# Fitting a helical minibinder to an aromatic, acid-edged surface

The site on this Beutenbergiaceae nucleotidyltransferase domain-containing protein posed a mixed chemical problem. Aromatic rings and prolines, which favor nonpolar cover, lay beside acidic side chains that need water or a polar partner. A binder had to bury the former without stranding the latter.

Target sequence: MEGDLLRIGRHRATLAEVEETFVYRAPFVHERKVLWEAFSVYRSLIGRYLPSVRYWINGGFATHKAWAPPDDIDVCVIAPPADYEAAGPVLFDLFTDTGPPRVQPMSGLVDAFPMPGGLKEDGAYWYDLWSQVRGADGNRDYSRSKGFLEVMPDEHQ

Starting 94-residue minibinder: MTEAEKQLEKDFEEFKKEAKKLLERRKKAAEIAEKSKNERKKRQARFEYQLNEELLLYAMGVMMNKMKKVYPGFYGGFLSKEELKYFMGVFAQL

The predicted pose of the binder on its target:
């Protein structure tokens, strides 16, 4: 952490490390714990459809800002394109609908966007570039210029 | 033509098939999102629209990276002007 914010780039952490750093060692522990528990249930729901899923966490949750608690946990849901194809429209309730009106999963506690294949792979540079060209209204944080958490598998077993 | 260039042309034909499929799905989703009076169906259609856009952008990124491996630099000299126009035409629809 540099001050209250992540440095620009990818920051790898296990679920346990993210919880320790951004729930128990962050301002507004009680509010953050509610978000973390909602995210835990969310991961269980997503796992029913996307078995190889990984997550990138960003937004206010991924900061130590002290002037207000985060309203939600902002995530990109990374899974193989084939898994998204296979799951199909049943997934709609597990992702943010920007609307209008805006509707977010887990009673608004999780702000989630689909990311087939993940942007760190062979297509990431082009994907980021073209998302910027399409305009900000349709751009749901595909930029790699911001700091974000990449959630890694737990190693405690 | 090298084997890598032959494979690149095959990959581009596969890309065209995938892009056509995803764009058609997005178009159908947009129609449902606009016309349906069922809020659940509208939300499903908006998700389908979003997902097919993401799938297409991913496919475009993979295809561009394949071109880069055969023709170093941003553009290869490989793709004809017509193929490049097709590729950019797909992007313009997003």
């Amino acid at each position: 952490m540099e001050g209250d914010l992540l440095r620009i780039g990818r920051h790898r952490a296990t679920l346990a490390e993210v919880e320790e750093t951004f729930v128990y060692r962050a301002p507004f522990v009680h509010e953050r714990k509610v978000l973390w528990e909602a995210f835990s249930v969310y991961r269980s729901l997503i796992g029913r459809y996307l078995p190889s899923v990984r997550y990138w966490i960003n937004g206010g949750f991924a900061t130590h800002k002290a002037w207000a608690p985060p309203d939600d946990i902002d995530v990109c849901v990374i899974a193989p394109p084939a898994d998204y194809e296979a799951a199909g429209p049943v997934l709609f309730d597990l992702f943010t609908d920007t609307g209008p009106p805006r509707v977010q999963p887990m009673s608004g506690l999780v702000d989630a966007f689909p990311m087939p294949g993940g942007l760190k792979e062979d297509g990431a540079y082009w994907y980021d570039l073209w998302s910027q060209v399409r305009g900000a209204d349709g751009n749901r944080d595909y930029s790699r210029s911001k700091g974000f958490l990449e959630v890694m598998p737990d190693e405690h077993q | 033509m090298t084997e890598a260039e032959k494979q690149l042309e095959k990959d581009f034909e596969e890309f065209k098939k995938e892009a056509k499929k995803l764009l058609e799905r997005r178009k159908k989703a947009a129609e449902i999102a606009e016309k349906s009076k069922n809020e659940r169906k509208k939300r499903q259609a908006r998700f389908e629209y979003q997902l097919n856009e993401e799938l297409l952008l991913y496919a475009m990124g993979v295809m561009m990276n394949k071109m880069k491996k055969v023709y170093p630099g941003f553009y290869g000299g490989f793709l004809s002007k017509e193929e490049l126009k097709y590729f950019m035409g797909v992007f313009a629809q997003l």

All structures and binding effects here were computed, and none was tested experimentally.

The binder's second helix supplied most of the contacts, flanked by its first and third. Each design was built on, and compared with, the current lead, initially the starting sequence.

## The central helix and its flanks

The predicted interaction between the target and the Arg43→Ile + Leu55→Trp variant suffered badly. Binder Arg43 had formed salt bridges with target Asp93 and Asp97 while lying against Phe92 and Val103, and binder Leu55 had covered target Pro81, Glu85 and Pro116. The variant could not be placed reliably, so lost charge pairing and crowding by tryptophan were only plausible explanations.

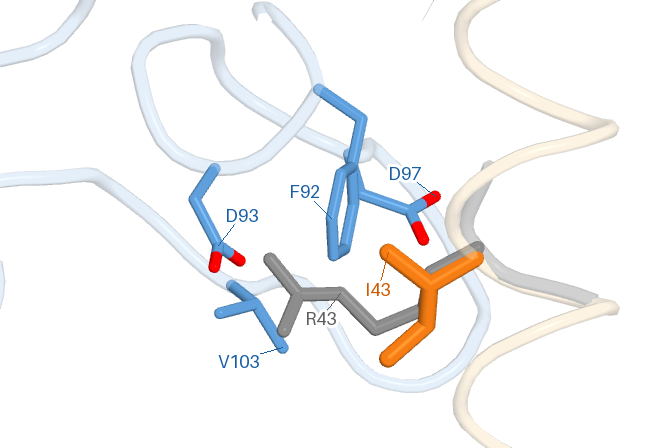
Arg43→Ile overlaid on the lead's pose near target Phe92, Asp93, Asp97 and Val103, with the old side chain gray, the new orange and target residues blue. The close-ups each come from a single predicted structure, whose polar contacts are dashed; some don't hold up in repeat predictions, and the text doesn't count them.

I judged Phe47→Leu + Leu55→Val + Gly61→Asn a heavy loser for predicted binding. Binder Phe47 had nestled among target Pro89, Leu91, Phe92 and Phe95, while binder Gly61 had grazed target Asp122, Gly123, Trp126 and Trp130. No dependable complex emerged. Shrinking two nonpolar side chains may have left gaps, and asparagine may have lacked room.

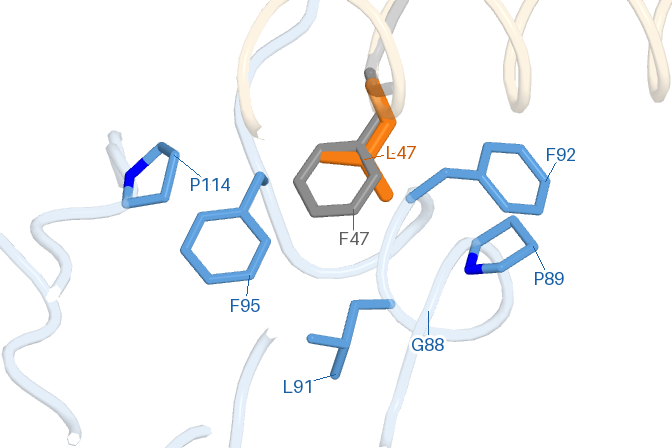
Phe47→Leu overlaid on the lead's pose among target Pro89, Leu91, Phe92 and Phe95.

With Arg46→Lys + Leu51→Tyr in place, predicted binding fell steeply, and the binder's placement became uncertain. Binder Arg46 had paired with target Asp97, and binder Leu51 had rested on target Tyr84. Lysine preserved the charge, making the bulkier tyrosine a reasonable but unproven suspect.

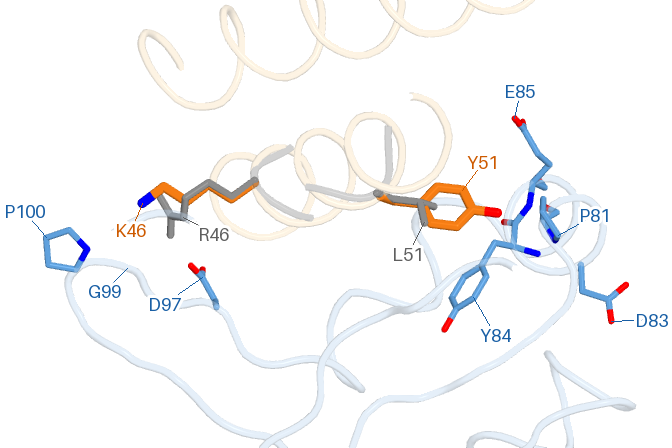
Arg46→Lys + Leu51→Tyr overlaid on the lead's pose near target Tyr84, Glu85 and Asp97.

For Met60→Ile + Phe91→Lys, the predicted call was little change in binding. Both original binder residues had touched target Trp130, with the phenylalanine also reaching target Val133, and neither replacement held a steady contact. Other contacts shifted, with binder Tyr58 gaining target Pro116 and Asp122 but binder Glu53 losing target Arg134. This flank appeared forgiving, though the substitutions were not kept.

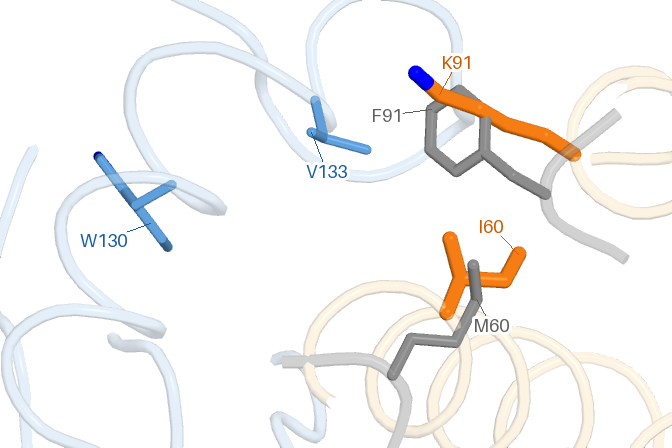
Met60→Ile + Phe91→Lys beside target Trp130 and Val133.

In this binder, Phe47→Glu + Glu54→Met greatly reduced predicted binding and left no trustworthy bound arrangement. The first substitution put a charge where a ring had met nonpolar side chains. The second removed the carboxylate through which binder Glu54, lying on target Pro116, had hydrogen-bonded to target Tyr127. Either could have been costly.

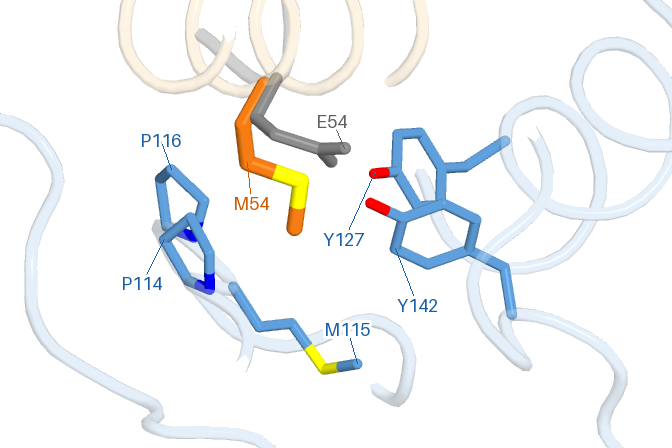
Glu54→Met overlaid on the lead's pose near target Pro114, Pro116 and Tyr127.

With Glu53→Phe + Phe91→Met, the computed affinity stayed about where it was, and the lead stood. Binder position 53 traded a salt bridge with target Arg134 for packing against it, a reasonable exchange because aromatic rings associate well with arginine. Binder Met91 lost its predecessor's hold on target Trp130 and Val133, again suggesting that those contacts were dispensable.

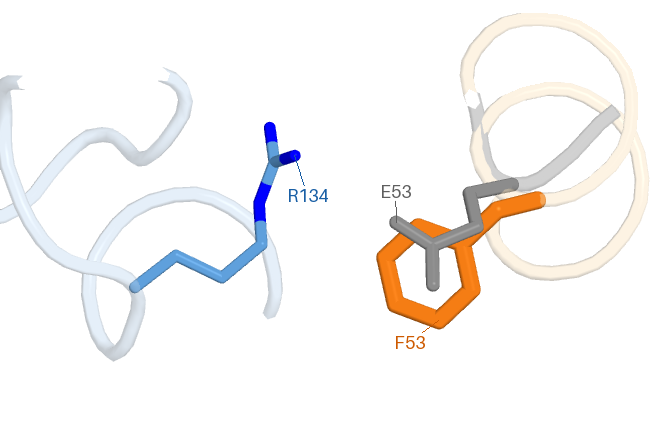
Glu53→Phe beside target Arg134.

The modelled interaction of the Gln44→Glu + Asn65→Ser + Phe74→Asn variant with the target was essentially unaffected. Binder Glu44 touched target Pro89 as well as Phe92, binder Ser65 gained a hydrogen bond to target Asp122, and binder loop position 74 remained without steady contact. Elsewhere, binder Lys68 paired with target Asp122, but binder Phe47 lost target Pro89 and the hydrogen bond to target Tyr127 disappeared. Gains and losses may have cancelled, and nothing was carried forward.

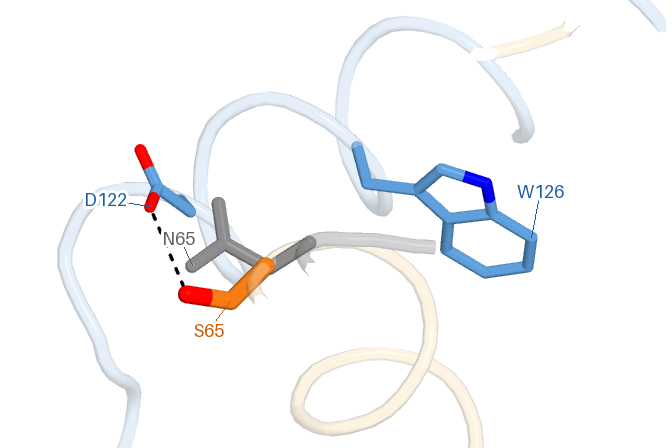
Asn65→Ser beside target Asp122 and Trp126.

## Around target Tyr84 and Phe92

I rated Leu51→Arg + Leu94→Met a severe loser for predicted binding. A charged group replaced the leucine on target Tyr84, while the binder's last residue, previously against target Arg134, stayed nonpolar. Burying a charge seemed the likelier problem, although the model was too uncertain to show it.

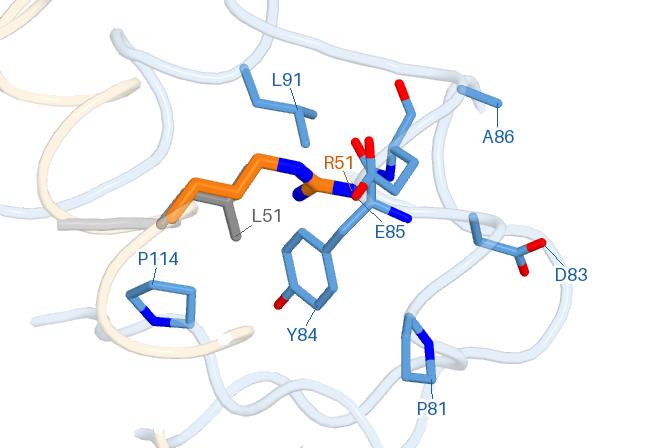
Leu51→Arg overlaid on the lead's pose near target Tyr84, Glu85, Leu91 and Pro114.

With Gln44→Asp + Leu51→Ala in place, computed binding dropped sharply, and no convincing complex formed. Alanine probably fell short of target Tyr84, while aspartate placed a short, charged side chain where glutamine had lain on target Phe92. Smaller, larger and charged replacements for binder Leu51 had now all accompanied large losses, suggesting a need for both its shape and its nonpolar character.

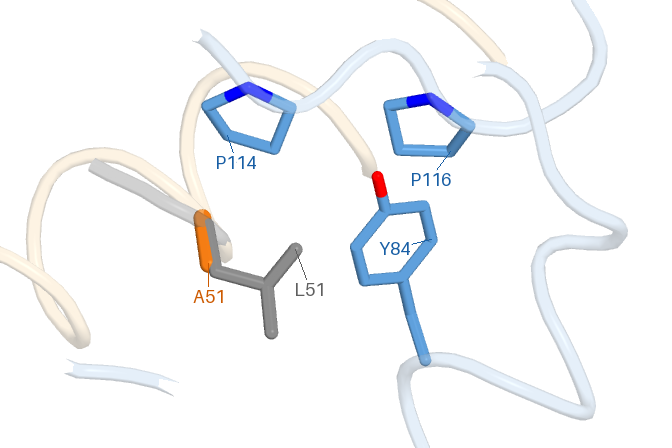
Leu51→Ala overlaid on the lead's pose near target Tyr84, Pro114 and Pro116.

For Arg43→Tyr + Phe47→Ala + Glu53→Trp, the prediction was much weaker binding, with no reliable geometry. The design removed the binder's charged partners for target Asp93 and Arg134, one of its partners for target Asp97, and the ring against target Phe92 and Phe95. An aromatic residue had been tolerated at binder position 53, so suspicion fell mainly on the other two substitutions.

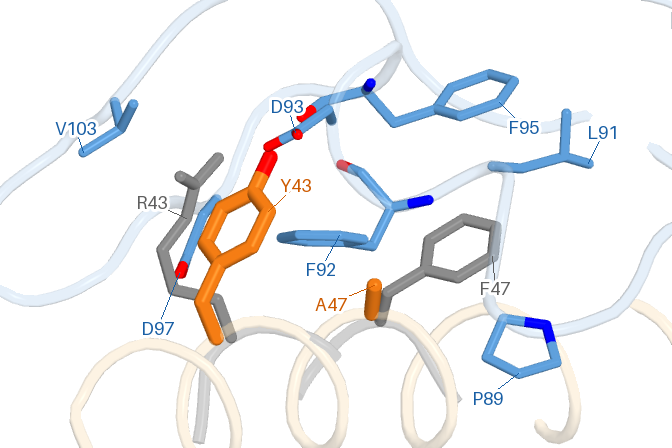
Arg43→Tyr + Phe47→Ala overlaid on the lead's pose near target Phe92, Asp93, Phe95 and Asp97.

In this binder, Arg43→Ile + Leu51→Glu + Gly61→Ala cut predicted binding drastically. The new contacts could not be established. Possible costs included the missing salt bridges to target Asp93 and Asp97, a carboxylate facing target Tyr84, and an added methyl group near target Trp126.

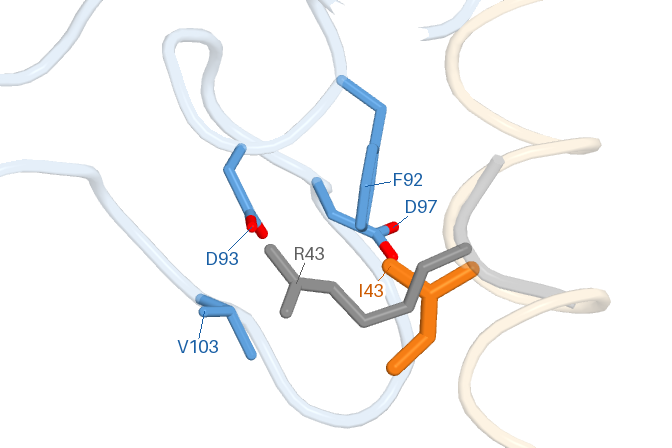
Arg43→Ile overlaid on the lead's pose near target Phe92, Asp93, Asp97 and Val103.

With Phe47→Leu + Asn65→Phe, the expected affinity fell a long way, and the binder found no well-defined position. Leucine was nonpolar but may not have matched the ring's broad fit against target Phe92 and Phe95. The second substitution could also have hurt by replacing a polar neighbor of target Asp122 with a bulky hydrophobic one.

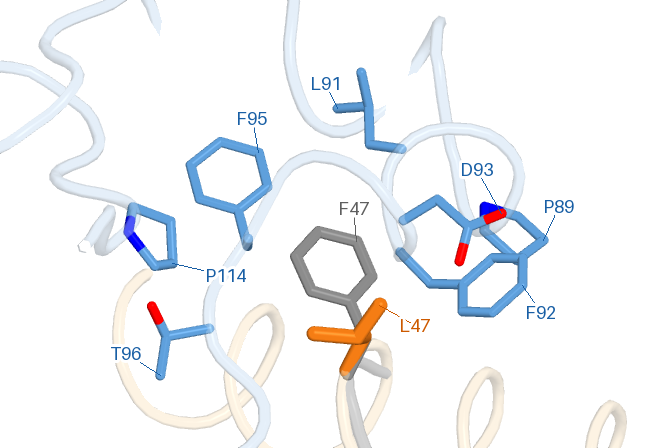
Phe47→Leu overlaid on the lead's pose among target Pro89, Leu91, Phe92 and Phe95.

The predicted interaction between the target and the Leu55→Met + Tyr58→Met + Phe74→Trp variant suffered greatly. Binder Met55 kept leucine's partners and added target Tyr84. Binder Met58 retained target Gly117 and exchanged Pro81 for Gly123 and Tyr127, while binder Trp74 made no lasting contact. These contacts did not explain the loss, although flexible methionines may cost more to hold still.

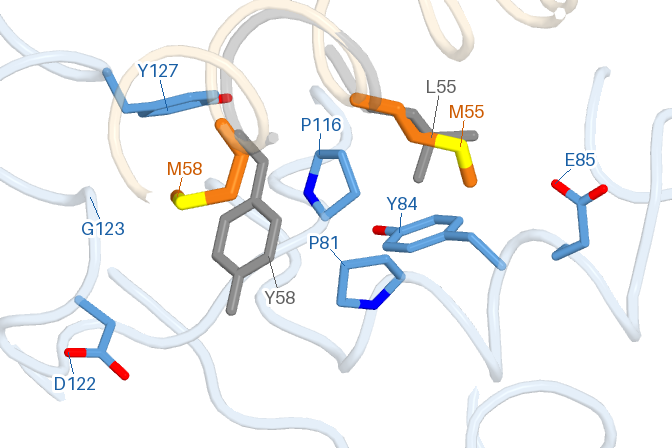
Leu55→Met + Tyr58→Met near target Pro81, Tyr84, Pro116, Gly123 and Tyr127.

## The rim at target Pro89 and the aromatic patches

I called Gln44→His + Glu48→Asp + Leu94→Ile a loser for predicted binding, by a plain rather than large margin. Binder His44 reached target Pro89 in addition to Phe92, and binder Ile94 stayed against target Arg134. The shorter binder Asp48 only brushed target Pro89, where glutamate had packed, so reduced coverage there may have contributed.

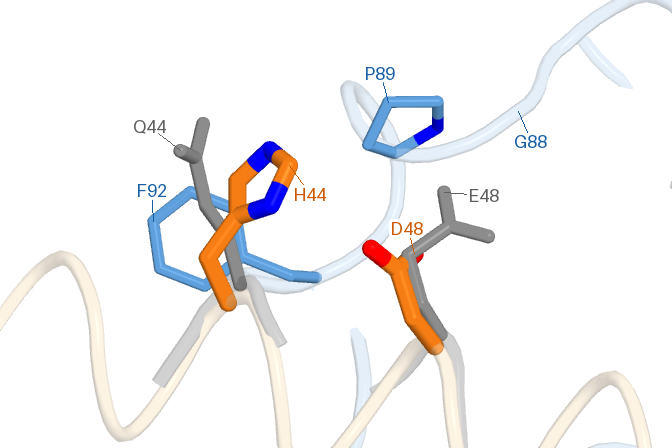
Gln44→His + Glu48→Asp beside target Gly88, Pro89 and Phe92.

With Lys21→Arg + Gln44→Lys + Tyr75→Pro in place, predicted binding rose, and this design became the current lead. On the binder's first helix, Arg21 formed a salt bridge with target Glu85, which lysine had scarcely reached. Binder Lys44 lay across target Pro89 and Phe92, though glutamate and histidine had done so in designs that did not improve. Binder loop position 75 had no steady contact before or after. Better charge matching was plausible, but no single substitution could be credited.

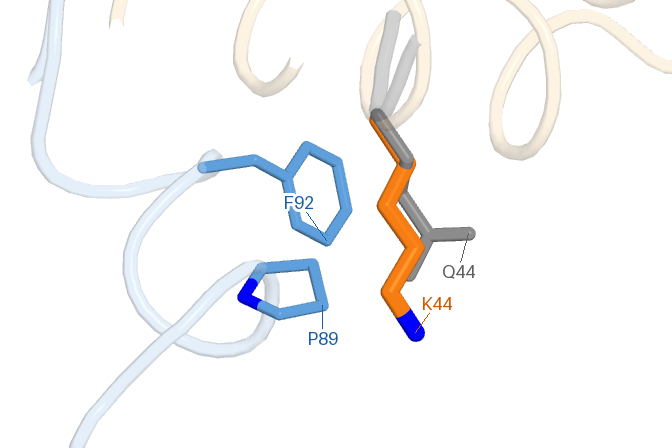
Gln44→Lys beside target Pro89 and Phe92.

For Phe47→Lys + Gly61→Ser, made on the new lead, the predicted call was far weaker binding, without a credible bound structure. In that lead, binder Phe47 had contacted target Pro89, Leu91, Phe92, Phe95 and Pro114, surroundings poorly suited to a charged amine. Serine also added bulk where glycine had skimmed target Trp126.

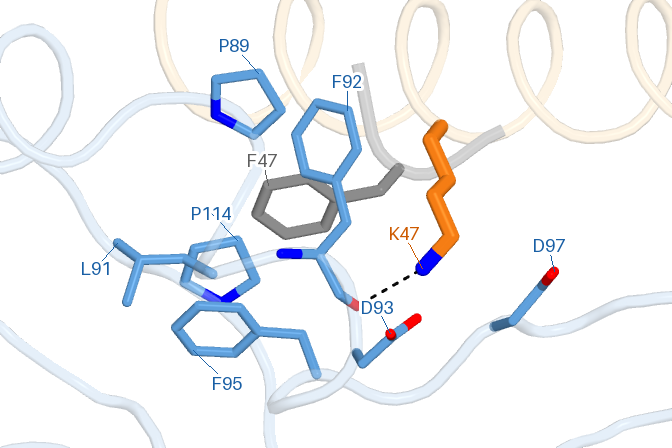
Phe47→Lys near target Pro89, Leu91, Phe92, Phe95 and Pro114.

In this binder, Arg40→Tyr + Leu57→Val did not appreciably alter predicted binding and was not retained. Binder Tyr40 stayed on target Phe92 but gave up arginine's salt bridge to target Asp93. Binder Val57 kept target Trp130 and exchanged Tyr127 for Trp126. Binder Glu54 again lost its hydrogen bond to target Tyr127 without an evident net penalty.

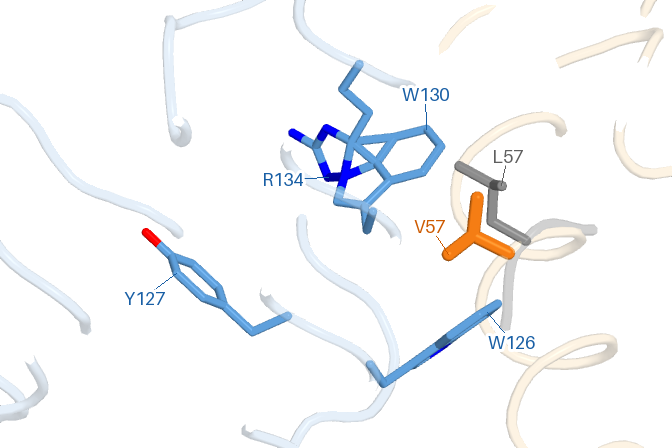
Leu57→Val near target Trp126, Tyr127, Trp130 and Arg134.

With Glu48→Met + Met60→Ile, the computed affinity rose, and both substitutions were kept. Binder Met48 settled against target Gly88 and Pro89, whereas the lead's glutamate had only grazed the proline. Binder Ile60 lightly touched target Trp130, where the lead's methionine had lacked steady contact. Nonpolar cover of the rim seemed the likelier benefit, since Met60→Ile had appeared in a neutral design, but neither substitution was tested alone.

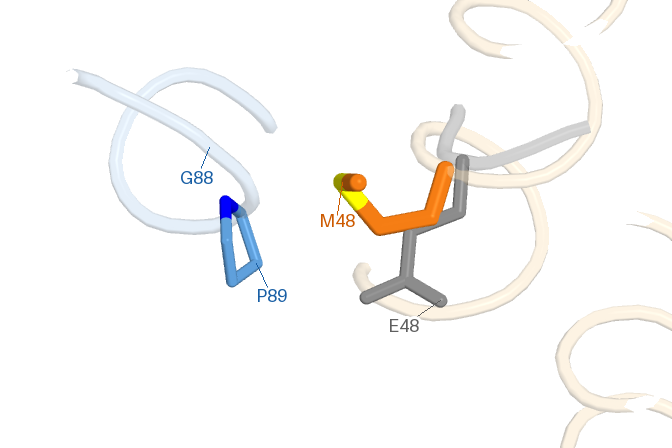
Glu48→Met beside target Gly88 and Pro89.

## The interface as a whole

The best design carried Lys21→Arg + Gln44→Lys + Glu48→Met + Met60→Ile + Tyr75→Pro and was predicted to bind far better than the start.

Final sequence: MTEAEKQLEKDFEEFKKEAKRLLERRKKAAEIAEKSKNERKKRKARFMYQLNEELLLYAIGVMMNKMKKVYPGFPGGFLSKEELKYFMGVFAQL

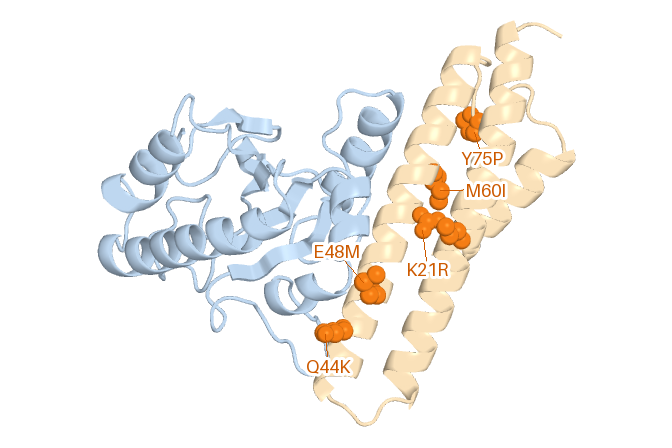
The final complex, with the target pale blue, the binder pale orange and side chains differing from the start as orange spheres.

The predictions favored preserving the binder's central helix: aromatic Phe47 against target Phe92 and Phe95, Leu51 on target Tyr84, Leu55 over target Pro81 and Pro116, and positive Arg43 near target Asp97. Every design that altered one of these fared far worse, although each carried other substitutions too. Binder Gly61 changed only alongside these positions, so its own importance remained unresolved.

Around that core, the predictions favored, in combination, binder Arg21 facing target Glu85 and the long side chains of binder Lys44 and Met48 over target Pro89. Binder positions 40, 53, 57, 60 and 91 appeared more permissive. The predictions argued against putting charge into the nonpolar core, resizing its side chains, or removing the positive charge at binder position 43.